Editing a minibinder against arsenate reductase

The starting design is a 68-residue, four-helix minibinder that sits across two neighbouring patches of its target, a glutaredoxin-family arsenate reductase. Nothing here is measured: the structures and binding effects are all computational predictions.

Target sequence: MYGLGHCSTCQKAQAALEEAGWTVAFRDVQKEPLAQALRQRLADEWGDKIINRASLTWRGMSDDERATDPVTSMGEKPSVMKRPAIETGDLRLLGWTANVKRALDVPV

Starting binder: SPSDEEIARELYRKAREFIRNNPGLSAAEAAAGFQRQLDREGEDEIVDALDDDPSKVAMFEELKRELS

A model of the two together, with the target as the first chain:
Amino acid sequence: MYGLGHCSTCQKAQAALEEAGWTVAFRDVQKEPLAQALRQRLADEWGDKIINRASLTWRGMSDDERATDPVTSMGEKPSVMKRPAIETGDLRLLGWTANVKRALDVPV
Amino acid sequence: SPSDEEIARELYRKAREFIRNNPGLSAAEAAAGFQRQLDREGEDEIVDALDDDPSKVAMFEELKRELS
């Protein structure tokens, strides 16, 4: 699971997955050295969906800052990243939605 | 489905309502309490806009001045 360490959605997701029997490896994309390579992979996988354009940080950015590519934006302002990002076997999932919960056998 | 603008507008509307219902809280306390309320209500899209965002305390500082 990739996310931010203080994100309540990420914390709730991890707890729910562990209760459902998953072993969760959490990666804080703000704190760890591989952030650019991970950001590039997430941007390649998810495209436009990886950026939360409703976030207060994104909406406070200038037009020039908003035009910056997702890899740069997530590096400079990690709070704009859609989270959590979940990878297990062949599954690739983004966010903590009803569809994601069903895919992982977690109660909705 | 709601646009990003609609999500942000709804966030600000709910935040103002939260301040009116909780007038004794500091901006930091209001930001934390509001986030807990949104989580409890299952407002996932609005929570995602607010959660772990350093701007949320500044938003509540501005809104408290506006409503003072």

At one patch, binder D51 hydrogen-bonds to the backbone of target S8 and T9 at the start of a helix. At the other, binder L11, Y12, S55 and M59 gather around target L56, while binder D53 hydrogen-bonds to the backbone of target L56 and T57. Each trial edits the best design so far, called the baseline.

Trial 1 is K56V, in binder helix 4, where the lysine only grazes target L56. The sequence containing it is predicted to bind about as tightly as before, so the baseline stays. Valine also just brushes that leucine, and a salt bridge gained elsewhere (binder E5 to target R59) may offset one lost (binder D39 to target K12).

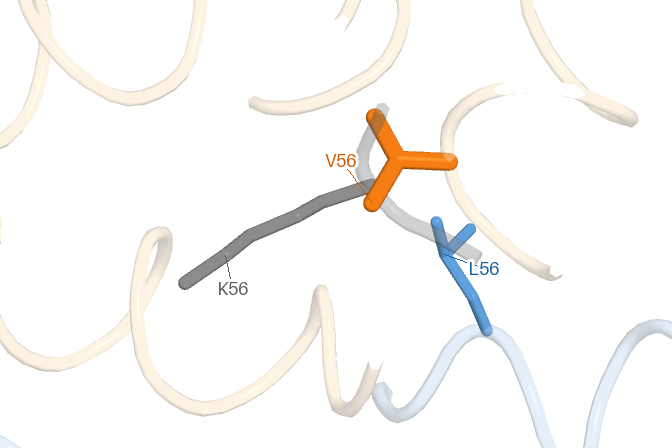
K56V beside target L56, with the old side chain in gray, the new one in orange and target residues in blue. The close-ups each come from a single predicted structure, whose polar contacts are dashed; the description keeps to bonds found in a majority of the models.

Trial 2 is D48V, replacing a helix 3 aspartate in faint contact with target T9, N52, K82 and R83. With this edit, the computed verdict is improvement, and V48 joins the baseline. Valine rests against T9 and R83, and its backbone hydrogen-bonds to R83. Binder L50 also gains contact with target L56, and the backbone of binder D52 bonds to target S79. A compact nonpolar group probably fits here better than a poorly paired charge.

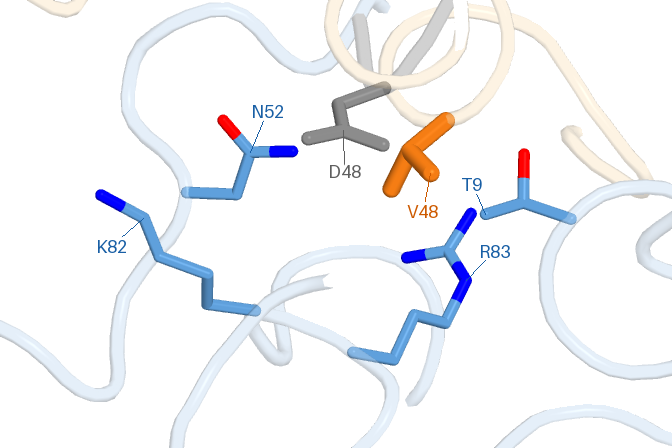
D48V among target T9, N52, K82 and R83.

Trial 3, V48S, exchanges that valine against target T9 and R83 for a small polar residue. The predicted verdict is an impaired binder. Serine keeps the backbone bond to R83 but loses the packing, which suggests that valine's side chain contributes in its own right.

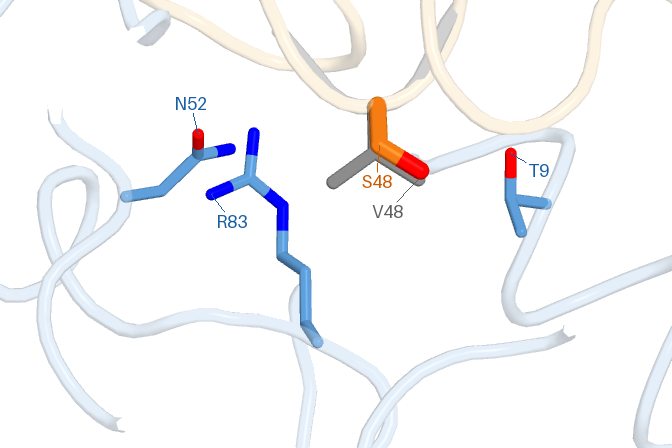
V48S with target T9, N52 and R83.

Trial 4 is D51L. This loop aspartate touches target C7 and hydrogen-bonds to S8, T9 and, through its own backbone, R83. With leucine, affinity is expected to fall sharply, and no reliable bound arrangement emerges. A carboxylate suits the exposed backbone NH groups at a helix start, so the likely problem is that leucine's side chain cannot accept their hydrogen bonds.

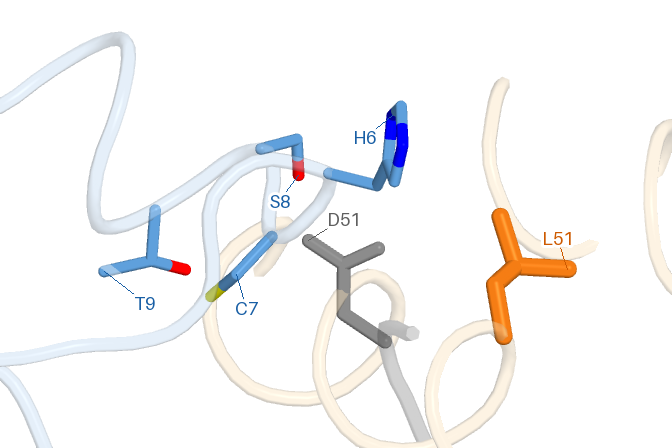
D51L laid onto the earlier pose, with target H6, C7, S8 and T9.

Trial 5, E45K, reverses the charge of a helix 3 residue lying against target T97. This sequence is predicted to bind far more loosely, and its placement is uncertain. Repulsion is plausible, since the adjacent binder D44 pairs with target K12 and K101.

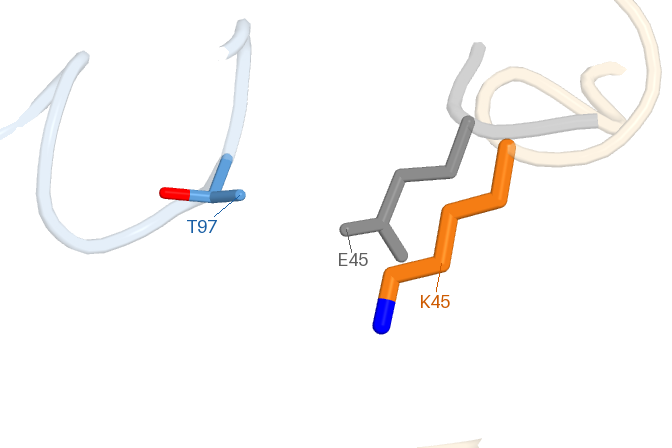
E45K beside target T97.

Trial 6, D51P, returns to the aspartate bonded to target S8 and T9. If proline goes in, the computed result is severe impairment, without a dependable pose. Like leucine, proline lacks the carboxylate, and it may also distort the loop.

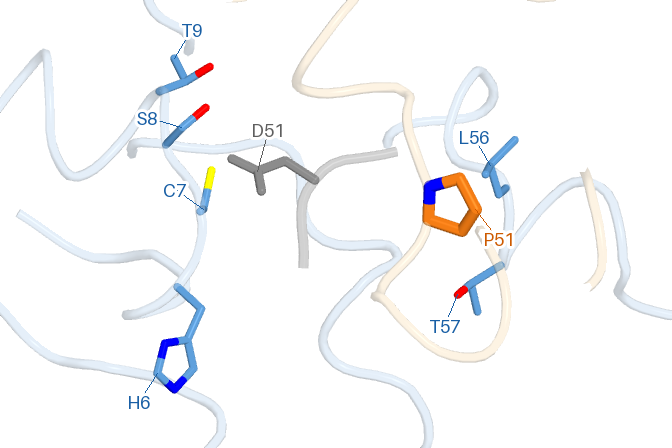
D51P laid onto the earlier pose, near target H6 to T9, L56 and T57.

Trial 7, D44E, lengthens a helix 3 residue that forms salt bridges with target K12 and K101 and touches W96. The variant is modelled as a weaker binder, with unclear contacts. Because the charge is unchanged, the reach of the side chain probably matters.

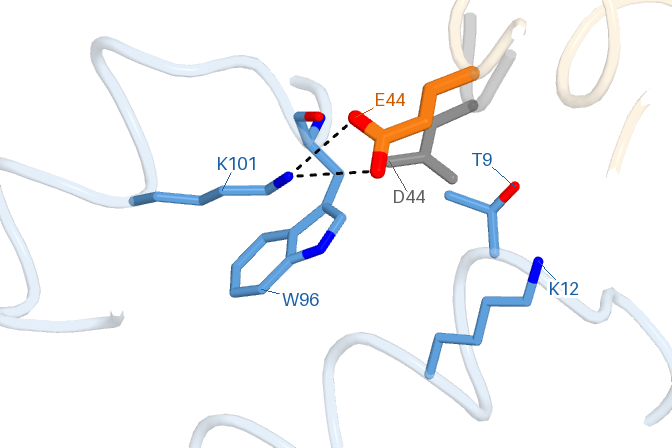
D44E with target T9, K12, W96 and K101.

Trial 8 is A8D, at a helix 1 alanine nestled against target A54 and R59. Predicted affinity drops steeply, and the complex cannot be placed with confidence. Although arginine could pair with an acid, there may be too little room for a larger, charged group.

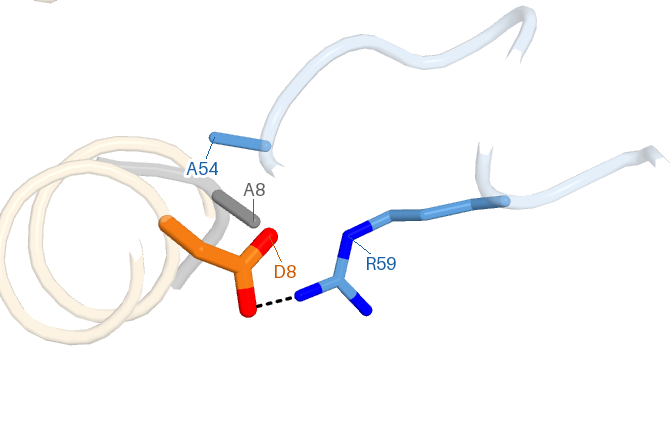
A8D beside target A54 and R59.

Trial 9, V47H, changes a helix 3 valine that skims target S8 and T9. The histidine sequence is predicted to bind much more loosely and has no trustworthy pose. The ring may crowd this patch, but such slight original contacts do not explain the loss.

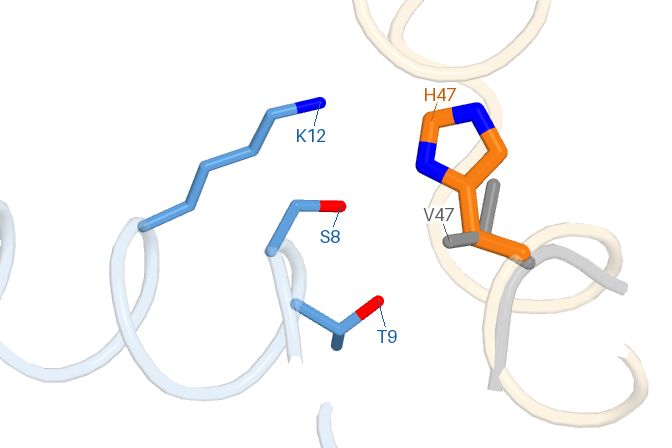
V47H near target S8, T9 and K12.

Trial 10 is D52K, at a loop residue whose backbone hydrogen-bonds to target S79. With lysine there, modelled binding is badly impaired and the geometry is unresolved. Lysine could in principle keep a backbone bond, so positive charge near target K82 and R83 is the likelier cause.

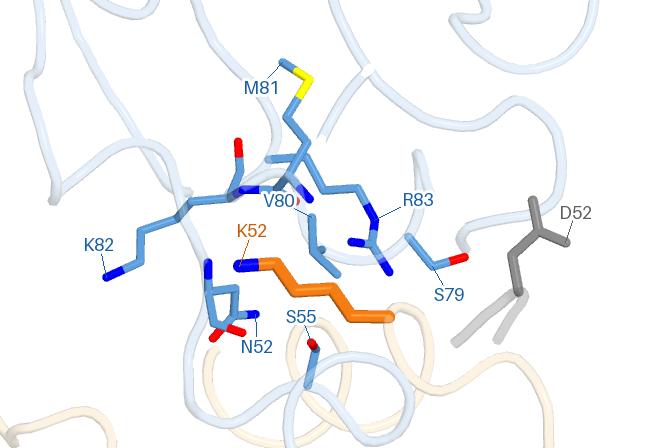
D52K laid onto the earlier pose, with target residues including S79, K82 and R83.

Trial 11, E45Y, puts an aromatic ring in place of the glutamate against target T97. The prediction is a much poorer binder with no settled placement. Since neutral tyrosine and positive lysine both fare badly, losing the acid may matter more than adding repulsion.

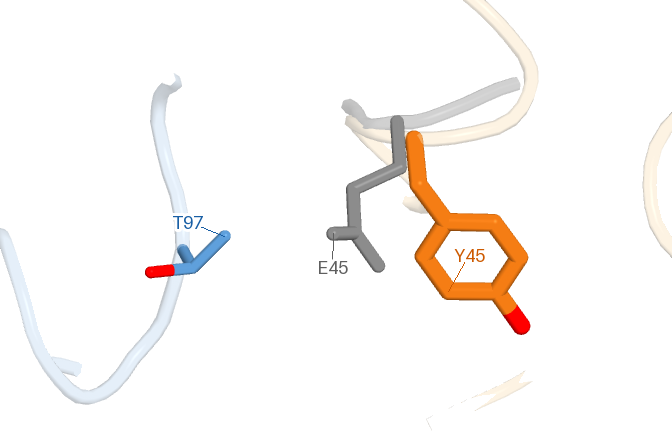
E45Y beside target T97.

Trial 12 combines I7R and K56F. Binder I7, in helix 1, leans on target A54, while binder K56 hardly reaches target L56. With both edits, affinity is expected to decrease greatly, and the new contacts are uncertain. Burying arginine in a nonpolar spot could be costly, but neither edit is tested alone.

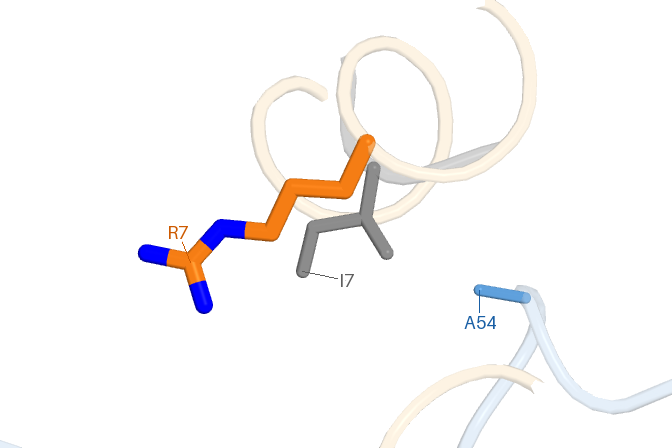
I7R beside target A54.

Trial 13, D51T, swaps the aspartate at target S8 and T9 for a residue with a hydroxyl. This sequence is predicted to bind far less tightly, again without a credible pose. Taken with leucine and proline, it suggests that the position needs the carboxylate and that polarity alone is insufficient.

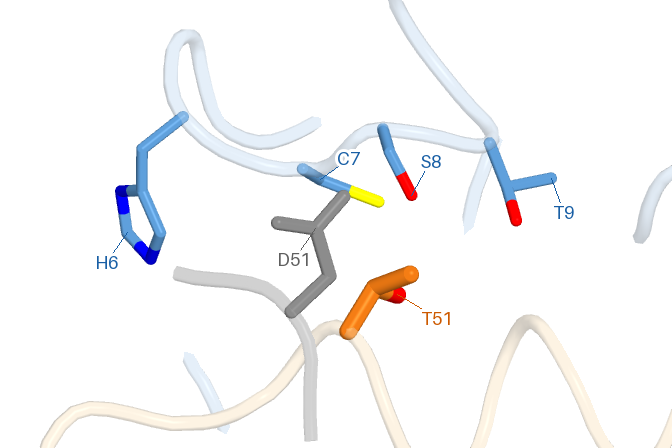
D51T with target H6, C7, S8 and T9.

Trial 14 is S55L, at a helix 4 serine touching target L56. With this edit, computed binding improves, and L55 enters the baseline. It contacts the same target leucine, probably covering more nonpolar surface. Binder Q35 and D51 gain hydrogen bonds to target S8 and T9 respectively, while binder D39 loses its bond to S8 and binder D53 its bond to the target L56 backbone.

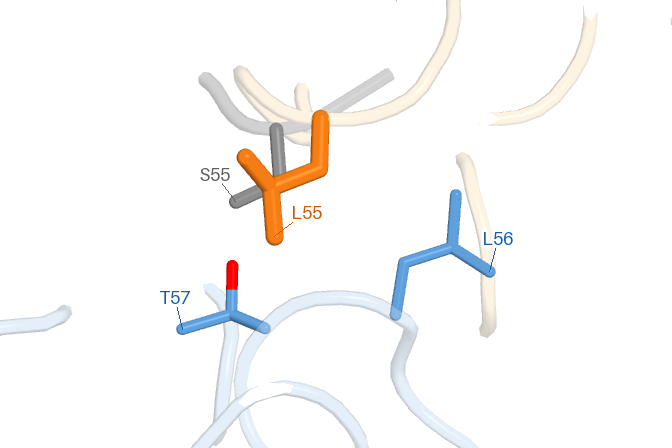
S55L beside target L56 and T57.

Trial 15, L50A, trims a loop leucine that also lies against target L56. The predicted verdict is a greatly impaired binder whose position is uncertain. Alanine probably leaves a gap in the nonpolar cluster and may give the loop less support.

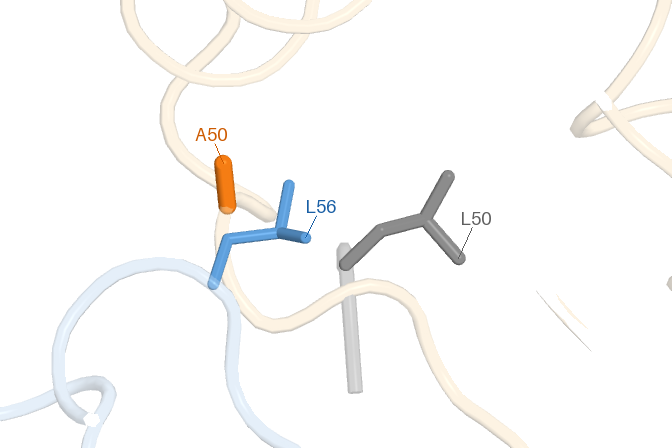
L50A laid onto the earlier pose, with target L56.

Trial 16 pairs D53P with K56V in helix 4. Binder D53 touches target L56 and hydrogen-bonds to T57 and S79, while binder K56 still only grazes target L56. Predicted affinity rises greatly, and both edits join the baseline.

Binder P53 now rests on target H6, and binder V56 packs against target L56. In the new arrangement, binder D51 has left S8 and T9 for the former site of D53, bonding to the backbone of target L56 and T57 and to S79. Binder D39 and D44 gain bonds to target S8 and T9 respectively. Proline may steady the start of helix 4 while freeing that site for D51. K56V alone was about neutral on an earlier baseline, but D53P is never isolated, so the credit belongs to the pair.

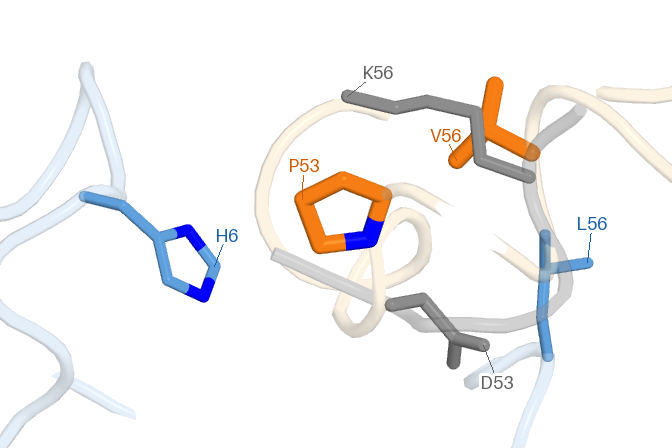
D53P and K56V with target H6 and L56, the old binder laid onto the new pose.

Trial 17, V56I, adds one carbon to the binder valine seated against target L56. This sequence is predicted to bind far more loosely. Isoleucine makes only glancing contact with the leucine, and binder D51 gains a salt bridge to target R83 while losing its packing on S55 and T57 and its bond to S79. The extra bulk seems to unseat a close fit.

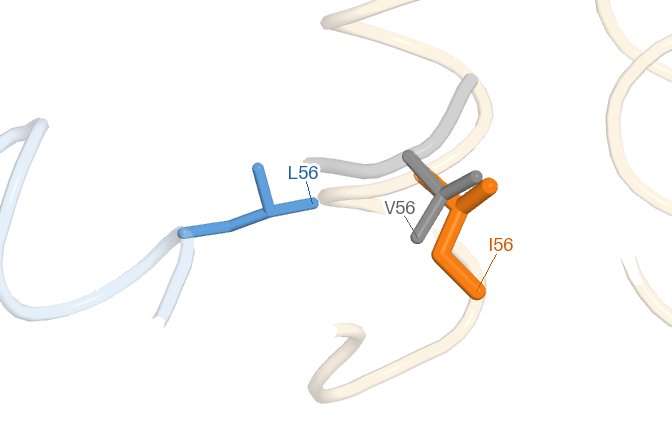
V56I beside target L56.

The best design overall comes from trial 16 and carries D48V, D53P, S55L and K56V. It is predicted to bind far better than the start, with a confidently modelled interface.

Final binder: SPSDEEIARELYRKAREFIRNNPGLSAAEAAAGFQRQLDREGEDEIVVALDDPPLVVAMFEELKRELS

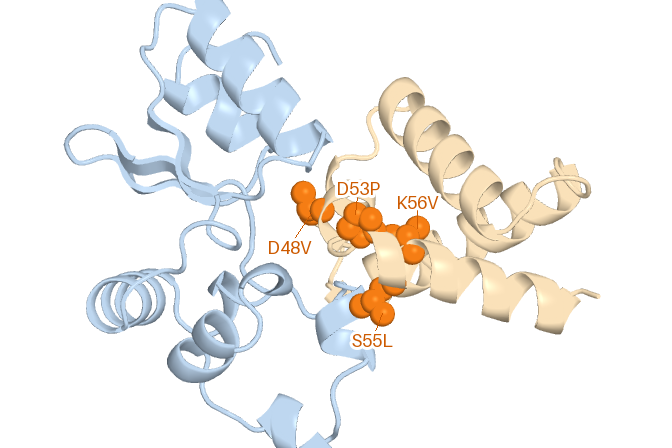
The final complex, with the target pale blue, the binder pale orange and side chains that differ from the start as orange spheres.

For this target, the predictions favor a fitted nonpolar cluster around target L56, supplied by binder L50, L55, V56 and M59 and anchored by a backbone hydrogen bond from binder A49. They favor aspartate at binder 51 to meet backbone NH groups, valine at 48 against target T9 and R83, and proline at 53, together with V56, against target H6. Binder D4, I7 and A8 cover target A54, while polar binder Q35, D39 and D44 hold the target helix bearing S8, T9 and K12.

The predictions argue against removing the acids at binder 45 and 51, reversing the charge at 52, shrinking L50 or making 48 polar. They also disfavor larger polar residues at 8 and 47. Size deserves as much care as chemistry, since a single extra carbon at binder 44 or 56 weakens modelled binding.